The target was a Toprim domain-containing protein.

Target sequence: MTRDSFHGIGRGSSNAEERWHQAAQALAGARLRNRKANAVVLVEGRRDREALEGLGFSGPIEVLNRGWPVDDVLVFLVETYGRRSQVDRGPSVIVLMDWDRTGGRLQANIRRNLESLDVGFDEQLRSVLMRCLKPETRVVEGLSGLVDVLGPLVDMYDD

Starting minibinder sequence: MSERALRLLEELVRRRVPDPERRERIIRRLRAVSGSDGFDSVARAAYQMIERSGGGGVLEVIARLRRIAAKREKKDPAFAEALRILARELEALR

Folding the sequences together gives this model.
């Protein structure tokens, strides 16, 4: 492959492909904190957790839907993971609800509760996924259908 | 998720691998990944990282590609092989 031909591949990227790379970068950053800083990812259900596990999130992932009131789940998170990461002093909770209308309302409710509990939380992963991957999926579990593309791409951005 | 990077790598193999039997074997393996949405994106990321580093990041990009290939060897051996071929071609560009 000539340098010019291979260089042309990088320069010819579409805006859609750039959004995939941005999503992969955000996932790589969150995954690093999940693996190394005990940053828990809060998702709605088991299939969402499975999607993140398929992307290599091997740190803590907690599900909201466990038969408890939401407030009790959030108190459990504070008691288990703290208000800040003991490893990097950053947010202890990454909040990742779906980015459809229902998911947005749930995200906002969780935000308000975590604010009242003085918990450091991160919404940046969700914000990037919504901006970059909404045409492909509007739900966290939909990432499972994208793993063959996203998985290797996230690994390229791994620190 | 185009096959553009795979087609360019096939063209390079045709030009650089002189043994016709080995050349055809490599091209057949690359075509087995035809339709793989992930290879084109990884190739783009690799090139962009090299470009942004002014060429200084080539060794790290090669190492990342080889690590990904090793992780995927059992699940998708054709994809892993394509990544190793890409790493070898990037190494030759140094």
């Amino acid at each position: 492959m000539t340098r010019d031909s291979f260089h042309g591949i990088g320069r010819g990227s579409s805006n859609a492909e750039e959004r995939w790379h941005q999503a992969a970068q955000a996932l790589a950053g969150a995954r690093l904190r999940n693996r190394k800083a005990n940053a828990v990812v809060l998702v709605e259900g088991r299939r969402d957790r499975e999607a993140l596990e398929g992307l290599g999130f091997s740190g803590p992932i907690e599900v909201l839907n466990r038969g408890w009131p939401v407030d009790d789940v959030l108190v459990f998170l504070v008691e288990t993971y703290g208000r800040r990461s003991q490893v990097d002093r950053g947010p202890s909770v990454i909040v990742l609800m779906d980015w459809d209308r229902t998911g947005g309302r749930l995200q906002a409710n969780i935000r308000r509760n975590l604010e009242s509990l003085d918990v450091g939380f991160d919404e940046q992963l969700r914000s990037v996924l919504m901006r970059c991957l909404k045409p492909e999926t509007r739900v966290v579990e939909g990432l499972s259908g994208l793993v063959d593309v996203l998985g290797p791409l996230v690994d390229m951005y791994d620190d | 998720m185009s096959e553009r990077a795979l087609r360019l790598l096939e063209e390079l193999v045709r030009r650089r691998v002189p043994d016709p039997e080995r050349r055809e074997r490599i091209i057949r393996r690359l075509r087995a990944v035809s339709g793989s949405d992930g290879f084109d994106s990884v190739a783009r990321a690799a090139y962009q990282m090299i470009e942004r580093s002014g060429g200084g990041g080539v060794l790290e990009v090669i190492a990342r590609l080889r690590r990904i290939a090793a992780k995927r060897e059992k699940k998708d051996p054709a994809f892993a092989e394509a990544l190793r071929i890409l790493a070898r071609e990037l190494e030759a560009l140094r």

All structures and binding effects described here were computed with a model, not measured.

## Step 1: R72Y

On the binder's helix 4, R72 lay against target P152 and formed a salt bridge with D155. With R72Y the modelled interface improved greatly, and this variant became the current lead. Tyrosine kept the P152 contact, the salt bridge disappeared, and the binder shifted. An aromatic ring may suit the proline surface, though the contacts alone did not explain so large a gain.

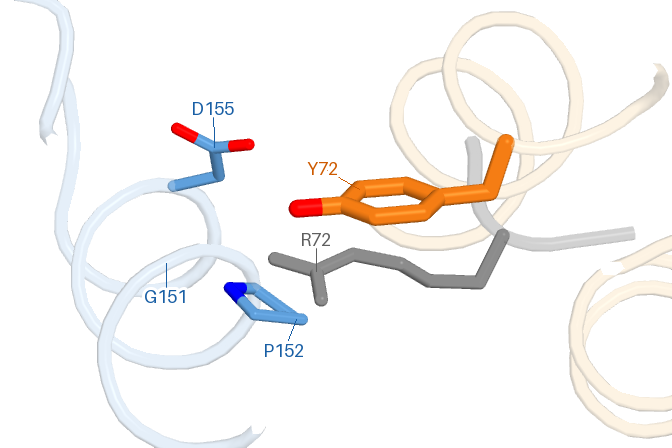
R72Y, with the old side chain in gray, the new one in orange, and target G151, P152 and D155 in blue. Dashes in these pictures mark polar contacts in a single prediction; the text goes by what most predictions agree on, which may be fewer bonds.

## Step 2: M49F/R64K

Binder M49, on helix 3, touched target M156 and Y157. On helix 4, R64 touched target M156, hydrogen-bonded to the M156 and D158 backbone, and paired with D159. M49F/R64K was predicted to weaken binding severely and was dropped. No reliable binding arrangement emerged. A rigid ring may have fitted worse than flexible methionine, but neither substitution was tested alone.

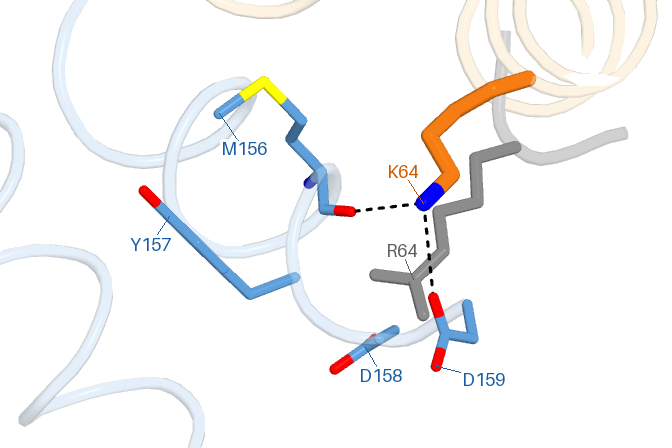
R64K beside target M156, Y157, D158 and D159.

## Step 3: R64L

R64L put a hydrophobic side chain where arginine had engaged the target's backbone and D159. The modelled interface deteriorated sharply, so arginine stayed. The variant could not be placed with confidence, plausibly because leucine's side chain cannot donate hydrogen bonds.

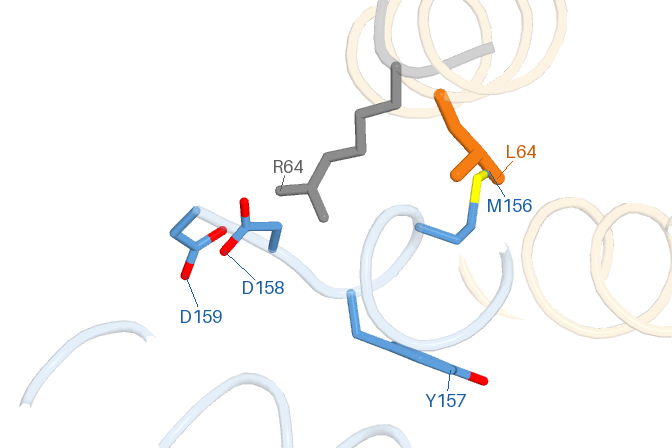
R64L overlaid on the earlier design's pose, near target M156, D158 and D159.

## Step 4: R4N/A45F

Binder R4, on helix 1, had no consistent target partner, while A45 on helix 3 rested against target Y157. The pair R4N/A45F was predicted to destabilize the complex greatly and was set aside. Its placement was uncertain. Crowding at position 45 seemed the likelier cause, although R4N could have contributed.

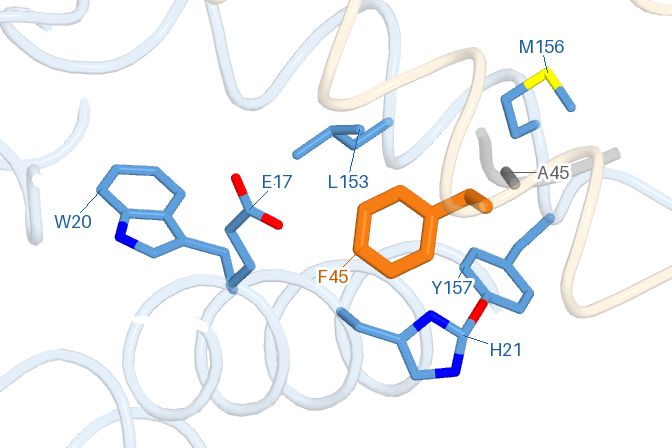
A45F among target residues including H21, L153, M156 and Y157.

## Step 5: V61N

V61N changed a helix 4 valine that only grazed target M156. It was predicted to impair binding severely, and the current lead stood. No convincing complex formed in the model. So marginal a contact hardly explained this; polar asparagine may have disturbed the binder's own packing.

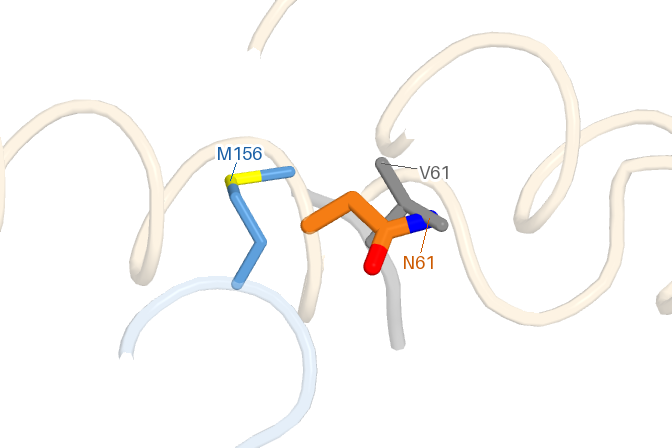
V61N next to target M156.

## Step 6: R44F/R64K

On helix 3, R44 formed a salt bridge with target E17, while binder R64 held the target's backbone and D159. R44F/R64K was predicted to strengthen binding, and both substitutions entered the current lead. F44 lay against target E17 and H21. K64 lost the D159 salt bridge but preserved the M156 contact and backbone hydrogen bonds. The added H21 packing may have helped, though the gain belonged to the pair.

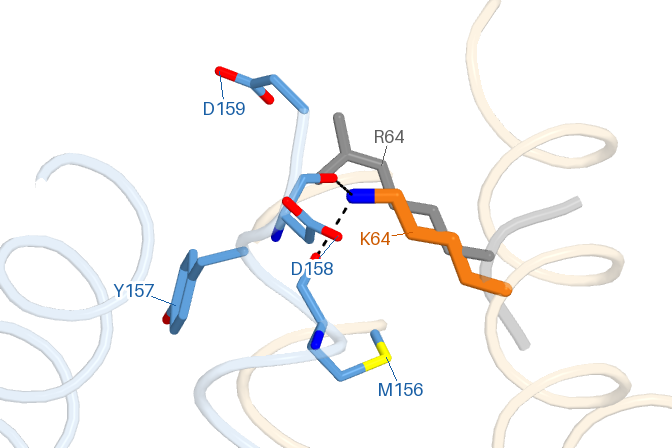
R64K with the target stretch from M156 to D159.

## Step 7: S2N/F44L

The binder's loop residue S2 brushed target E17, and F44 met E17 and H21. S2N/F44L left the modelled interface essentially unchanged and was not adopted. N2 had no lasting contact, while L44 reached both of phenylalanine's partners, suggesting that an aromatic ring was not essential there.

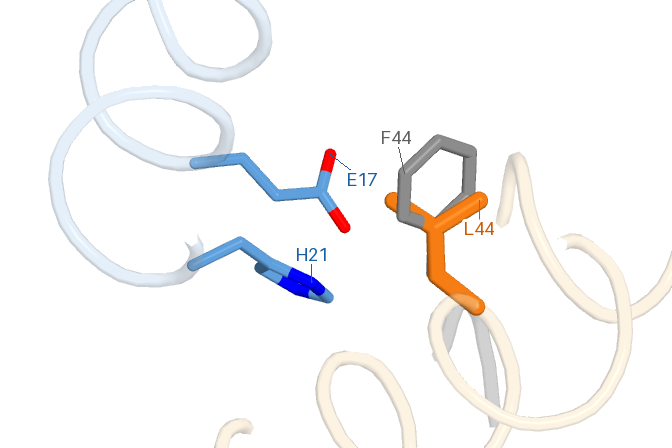
F44L facing target E17 and H21.

## Step 8: E3L/S41F

Binder E3 sat in a loop without a regular target contact, and S41 on helix 3 touched only target L153. The modelled interface improved with E3L/S41F, which became the current lead. L3 remained unengaged, but F41 reached target E17, W20, H21, V149 and L153, while binder F44 let go of E17. Filling this largely hydrophobic pocket probably drove the gain, although S41F was not tested alone.

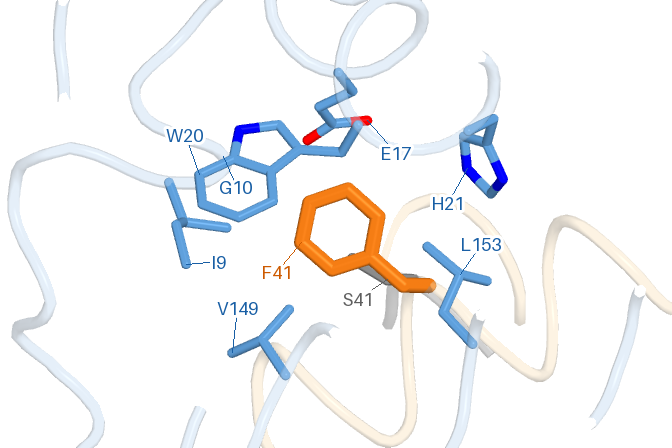
S41F amid target residues including E17, W20, H21, V149 and L153.

## Step 9: F41W/E60D

F41W/E60D enlarged the ring in that pocket and shortened a helix 4 glutamate lying near the target's similarly charged D159. The combination was predicted to weaken binding and was discarded. W41 retained the pocket contacts and added target G10, while D60 had no steady partner. Tryptophan may have been too bulky, but the contacts revealed no clear cause.

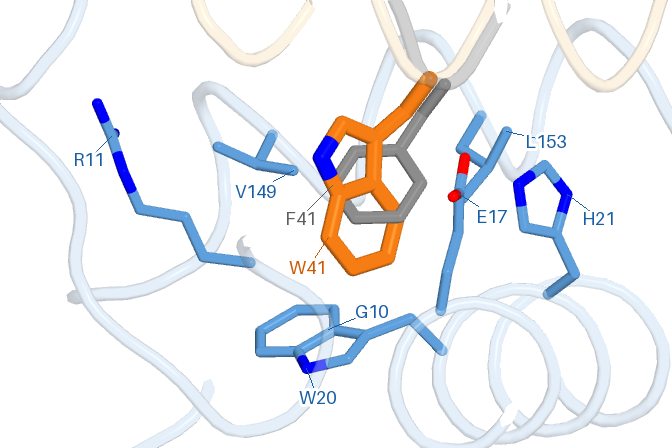
F41W with nearby target residues, including G10, W20, H21 and L153.

## Step 10: E60K

E60K reversed the binder's negative charge near target D159. Predicted binding stayed about the same, so E60 remained. K60 found no stable partner, and the like-charge pairing it removed had apparently cost little.

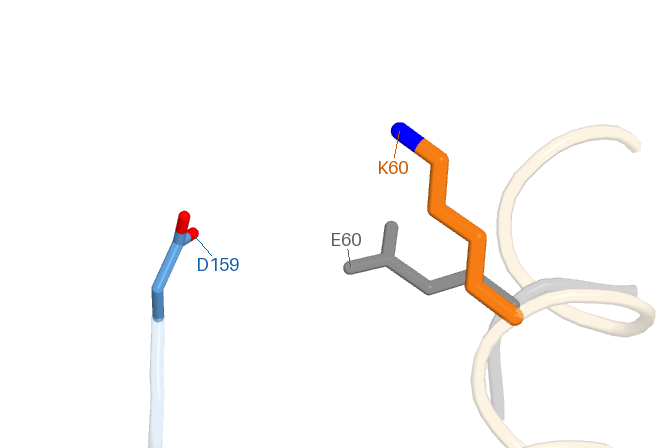
E60K and target D159.

## Step 11: V42Y/F44R

On helix 3, V42 contacted target P152 and M156, and F44 leaned on target H21. With V42Y/F44R the modelled interface deteriorated greatly, and neither was kept. Y42 left M156, touched target F6, P152 and L153, and hydrogen-bonded to the V149 backbone. R44 kept H21 and formed a salt bridge with target E18, while binder Q48 gained a hydrogen bond to Y157. These polar additions perhaps could not compensate for losing snug hydrophobic packing.

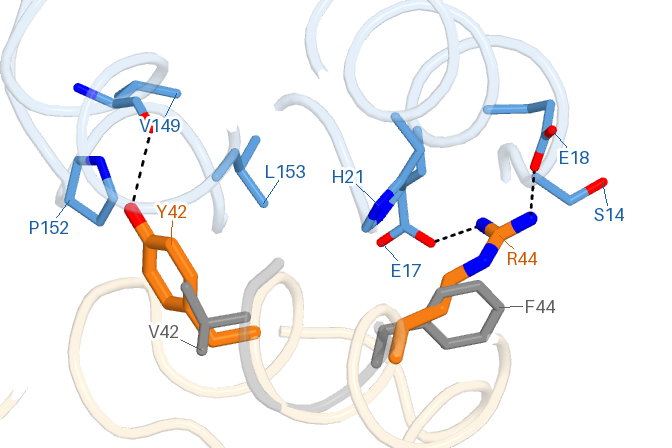
V42Y/F44R near target E18, H21, V149, P152 and L153.

## Step 12: A45P/F79W

Binder A45 nestled against target M156 and Y157, and F79 on helix 5 touched target P152. A45P/F79W was predicted to destabilize the complex severely and was rejected. Both positions kept their partners and P45 added H21, but binder F41 lost V149 and V42 lost P152. Proline may have distorted helix 3, or the larger tryptophan may have displaced its neighbors.

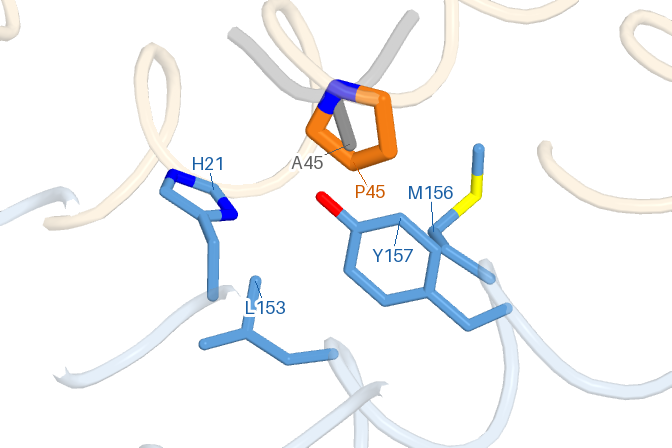
A45P beside target H21, L153, M156 and Y157.

## Step 13: G38F/A46F

G38F/A46F added two rings to helix 3, where G38 had no persistent target contact and A46 skimmed target M156. The pair was predicted to impair binding greatly, leaving the current lead in place. F38 reached target R3, F6, V149, P152 and L153, and F46 met M156. However, the binder shifted, separating its F41 from V149, V42 from P152, and A45 from Y157. The added bulk probably pried the helix from its seat.

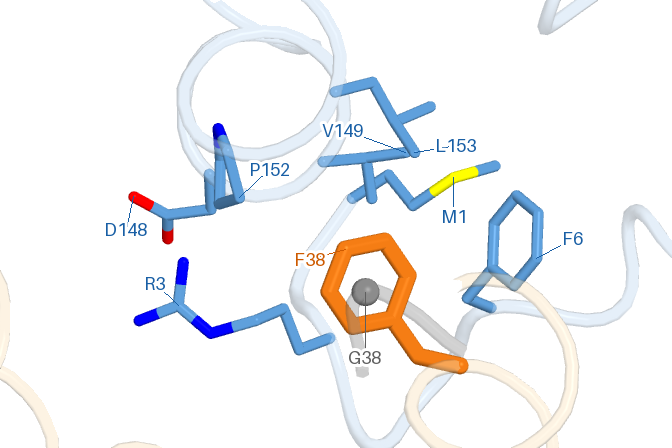
G38F among target residues including R3, F6, V149, P152 and L153.

## Step 14: V42F

V42F enlarged the binder valine resting on target P152 and M156. The modelled interface deteriorated, and valine was retained. F42 kept both partners and added target F6 and L153, but neighboring F41 lost target V149. As with tyrosine, a ring here seemed to disturb the existing fit.

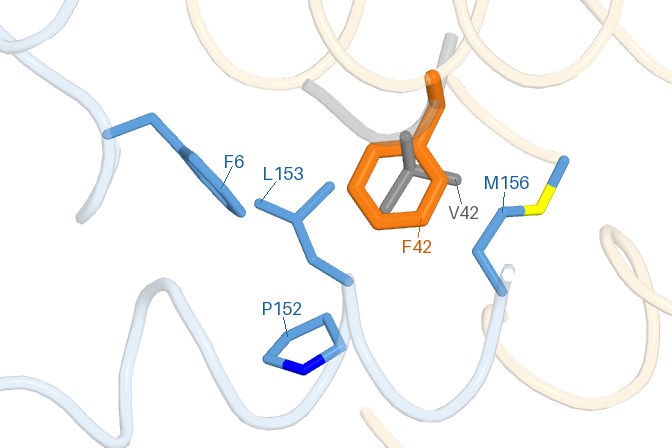
V42F with target F6, P152, L153 and M156.

## Step 15: F41L/K64R

Binder F41 filled the pocket around target W20, and K64 bonded to the target backbone at M156 and D158. F41L/K64R made little difference to predicted binding and was not carried forward. L41 kept every pocket contact except V149, R64 made the same backbone bonds, and binder V42 picked up L153. Both replacements appeared to preserve the chemistry that mattered.

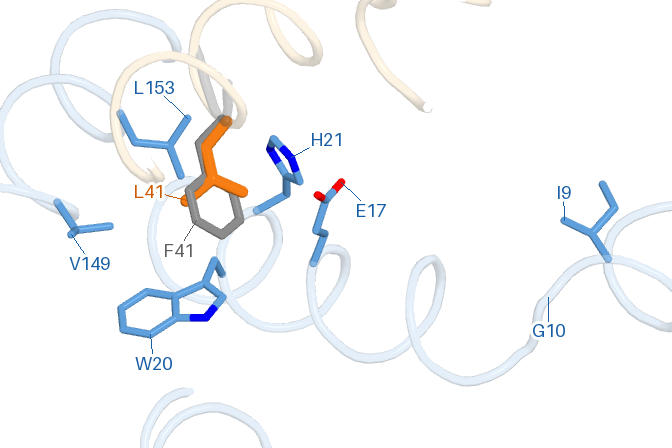
F41L near target E17, W20, H21, V149 and L153.

## Step 16: I68P/Y72H

On helix 4, I68 touched target P152, D155 and M156, while Y72 covered P152. I68P/Y72H was predicted to weaken binding drastically and was dropped. The binder docked differently, with P68 against target L117 and D118, and H72 bonded to the E115 backbone. Proline likely disrupted the helix, although losing tyrosine may also have mattered.

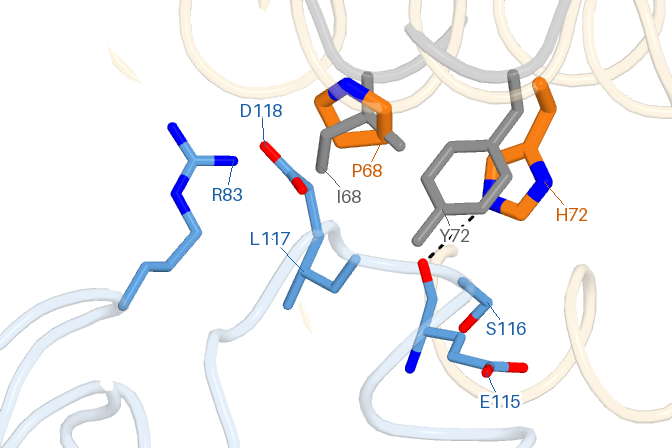
I68P/Y72H near target E115, L117 and D118, with the old binder overlaid on the new pose.

## Step 17: F41Y/Y72F

F41Y/Y72F added a hydroxyl to the binder's ring in the W20 pocket and removed one from its ring on target P152. The exchange was predicted to destabilize the complex and was not kept. Both rings retained their partners, so the contacts did not explain the loss. Burying a hydroxyl at position 41 was one possible cost.

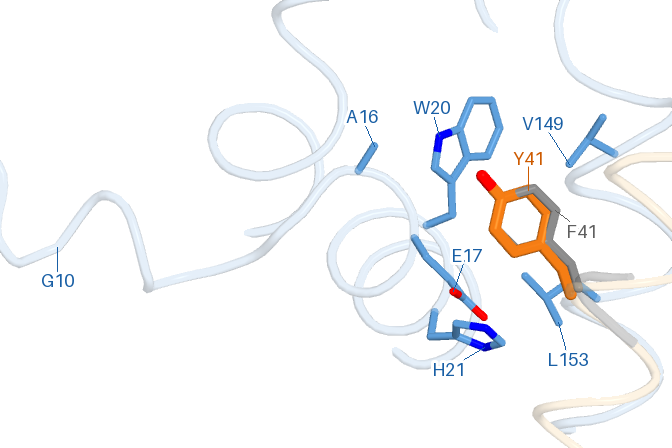
F41Y amid target residues including E17, W20, H21, V149 and L153.

## What the predictions favored

The best design came from step 8 and carried E3L/S41F/R44F/R64K/R72Y. Its modelled interface was confidently placed and greatly improved over the start.

Final sequence: MSLRALRLLEELVRRRVPDPERRERIIRRLRAVSGSDGFDFVAFAAYQMIERSGGGGVLEVIAKLRRIAAKYEKKDPAFAEALRILARELEALR

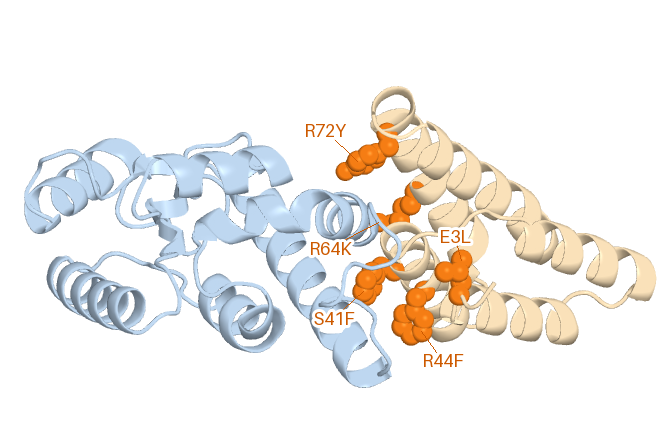
The final complex, with the target in pale blue, the binder in pale orange, and side chains differing from the start as orange spheres.

The predictions favored a mostly hydrophobic face on binder helices 3 and 4. Phenylalanine at position 41 suited the target pocket lined by W20, H21, V149 and L153, and another at 44 suited H21. Leucine appeared acceptable at either position. Binder V42, A45, M49, L65, I68 and F79 covered the target's P152, M156 and Y157 surface, and tyrosine at 72, against P152, gave the clearest single gain. Position 64 called for lysine or arginine to donate hydrogen bonds to the target backbone.

The predictions argued against leucine at 64, asparagine at 61 and an aromatic ring at 42. On the less certain evidence of paired substitutions, they also disfavored prolines in the contact helices, phenylalanine at 38, 45, 46 or 49, and tryptophan or tyrosine at 41. Added bulk seemed useful only where the target had room for it.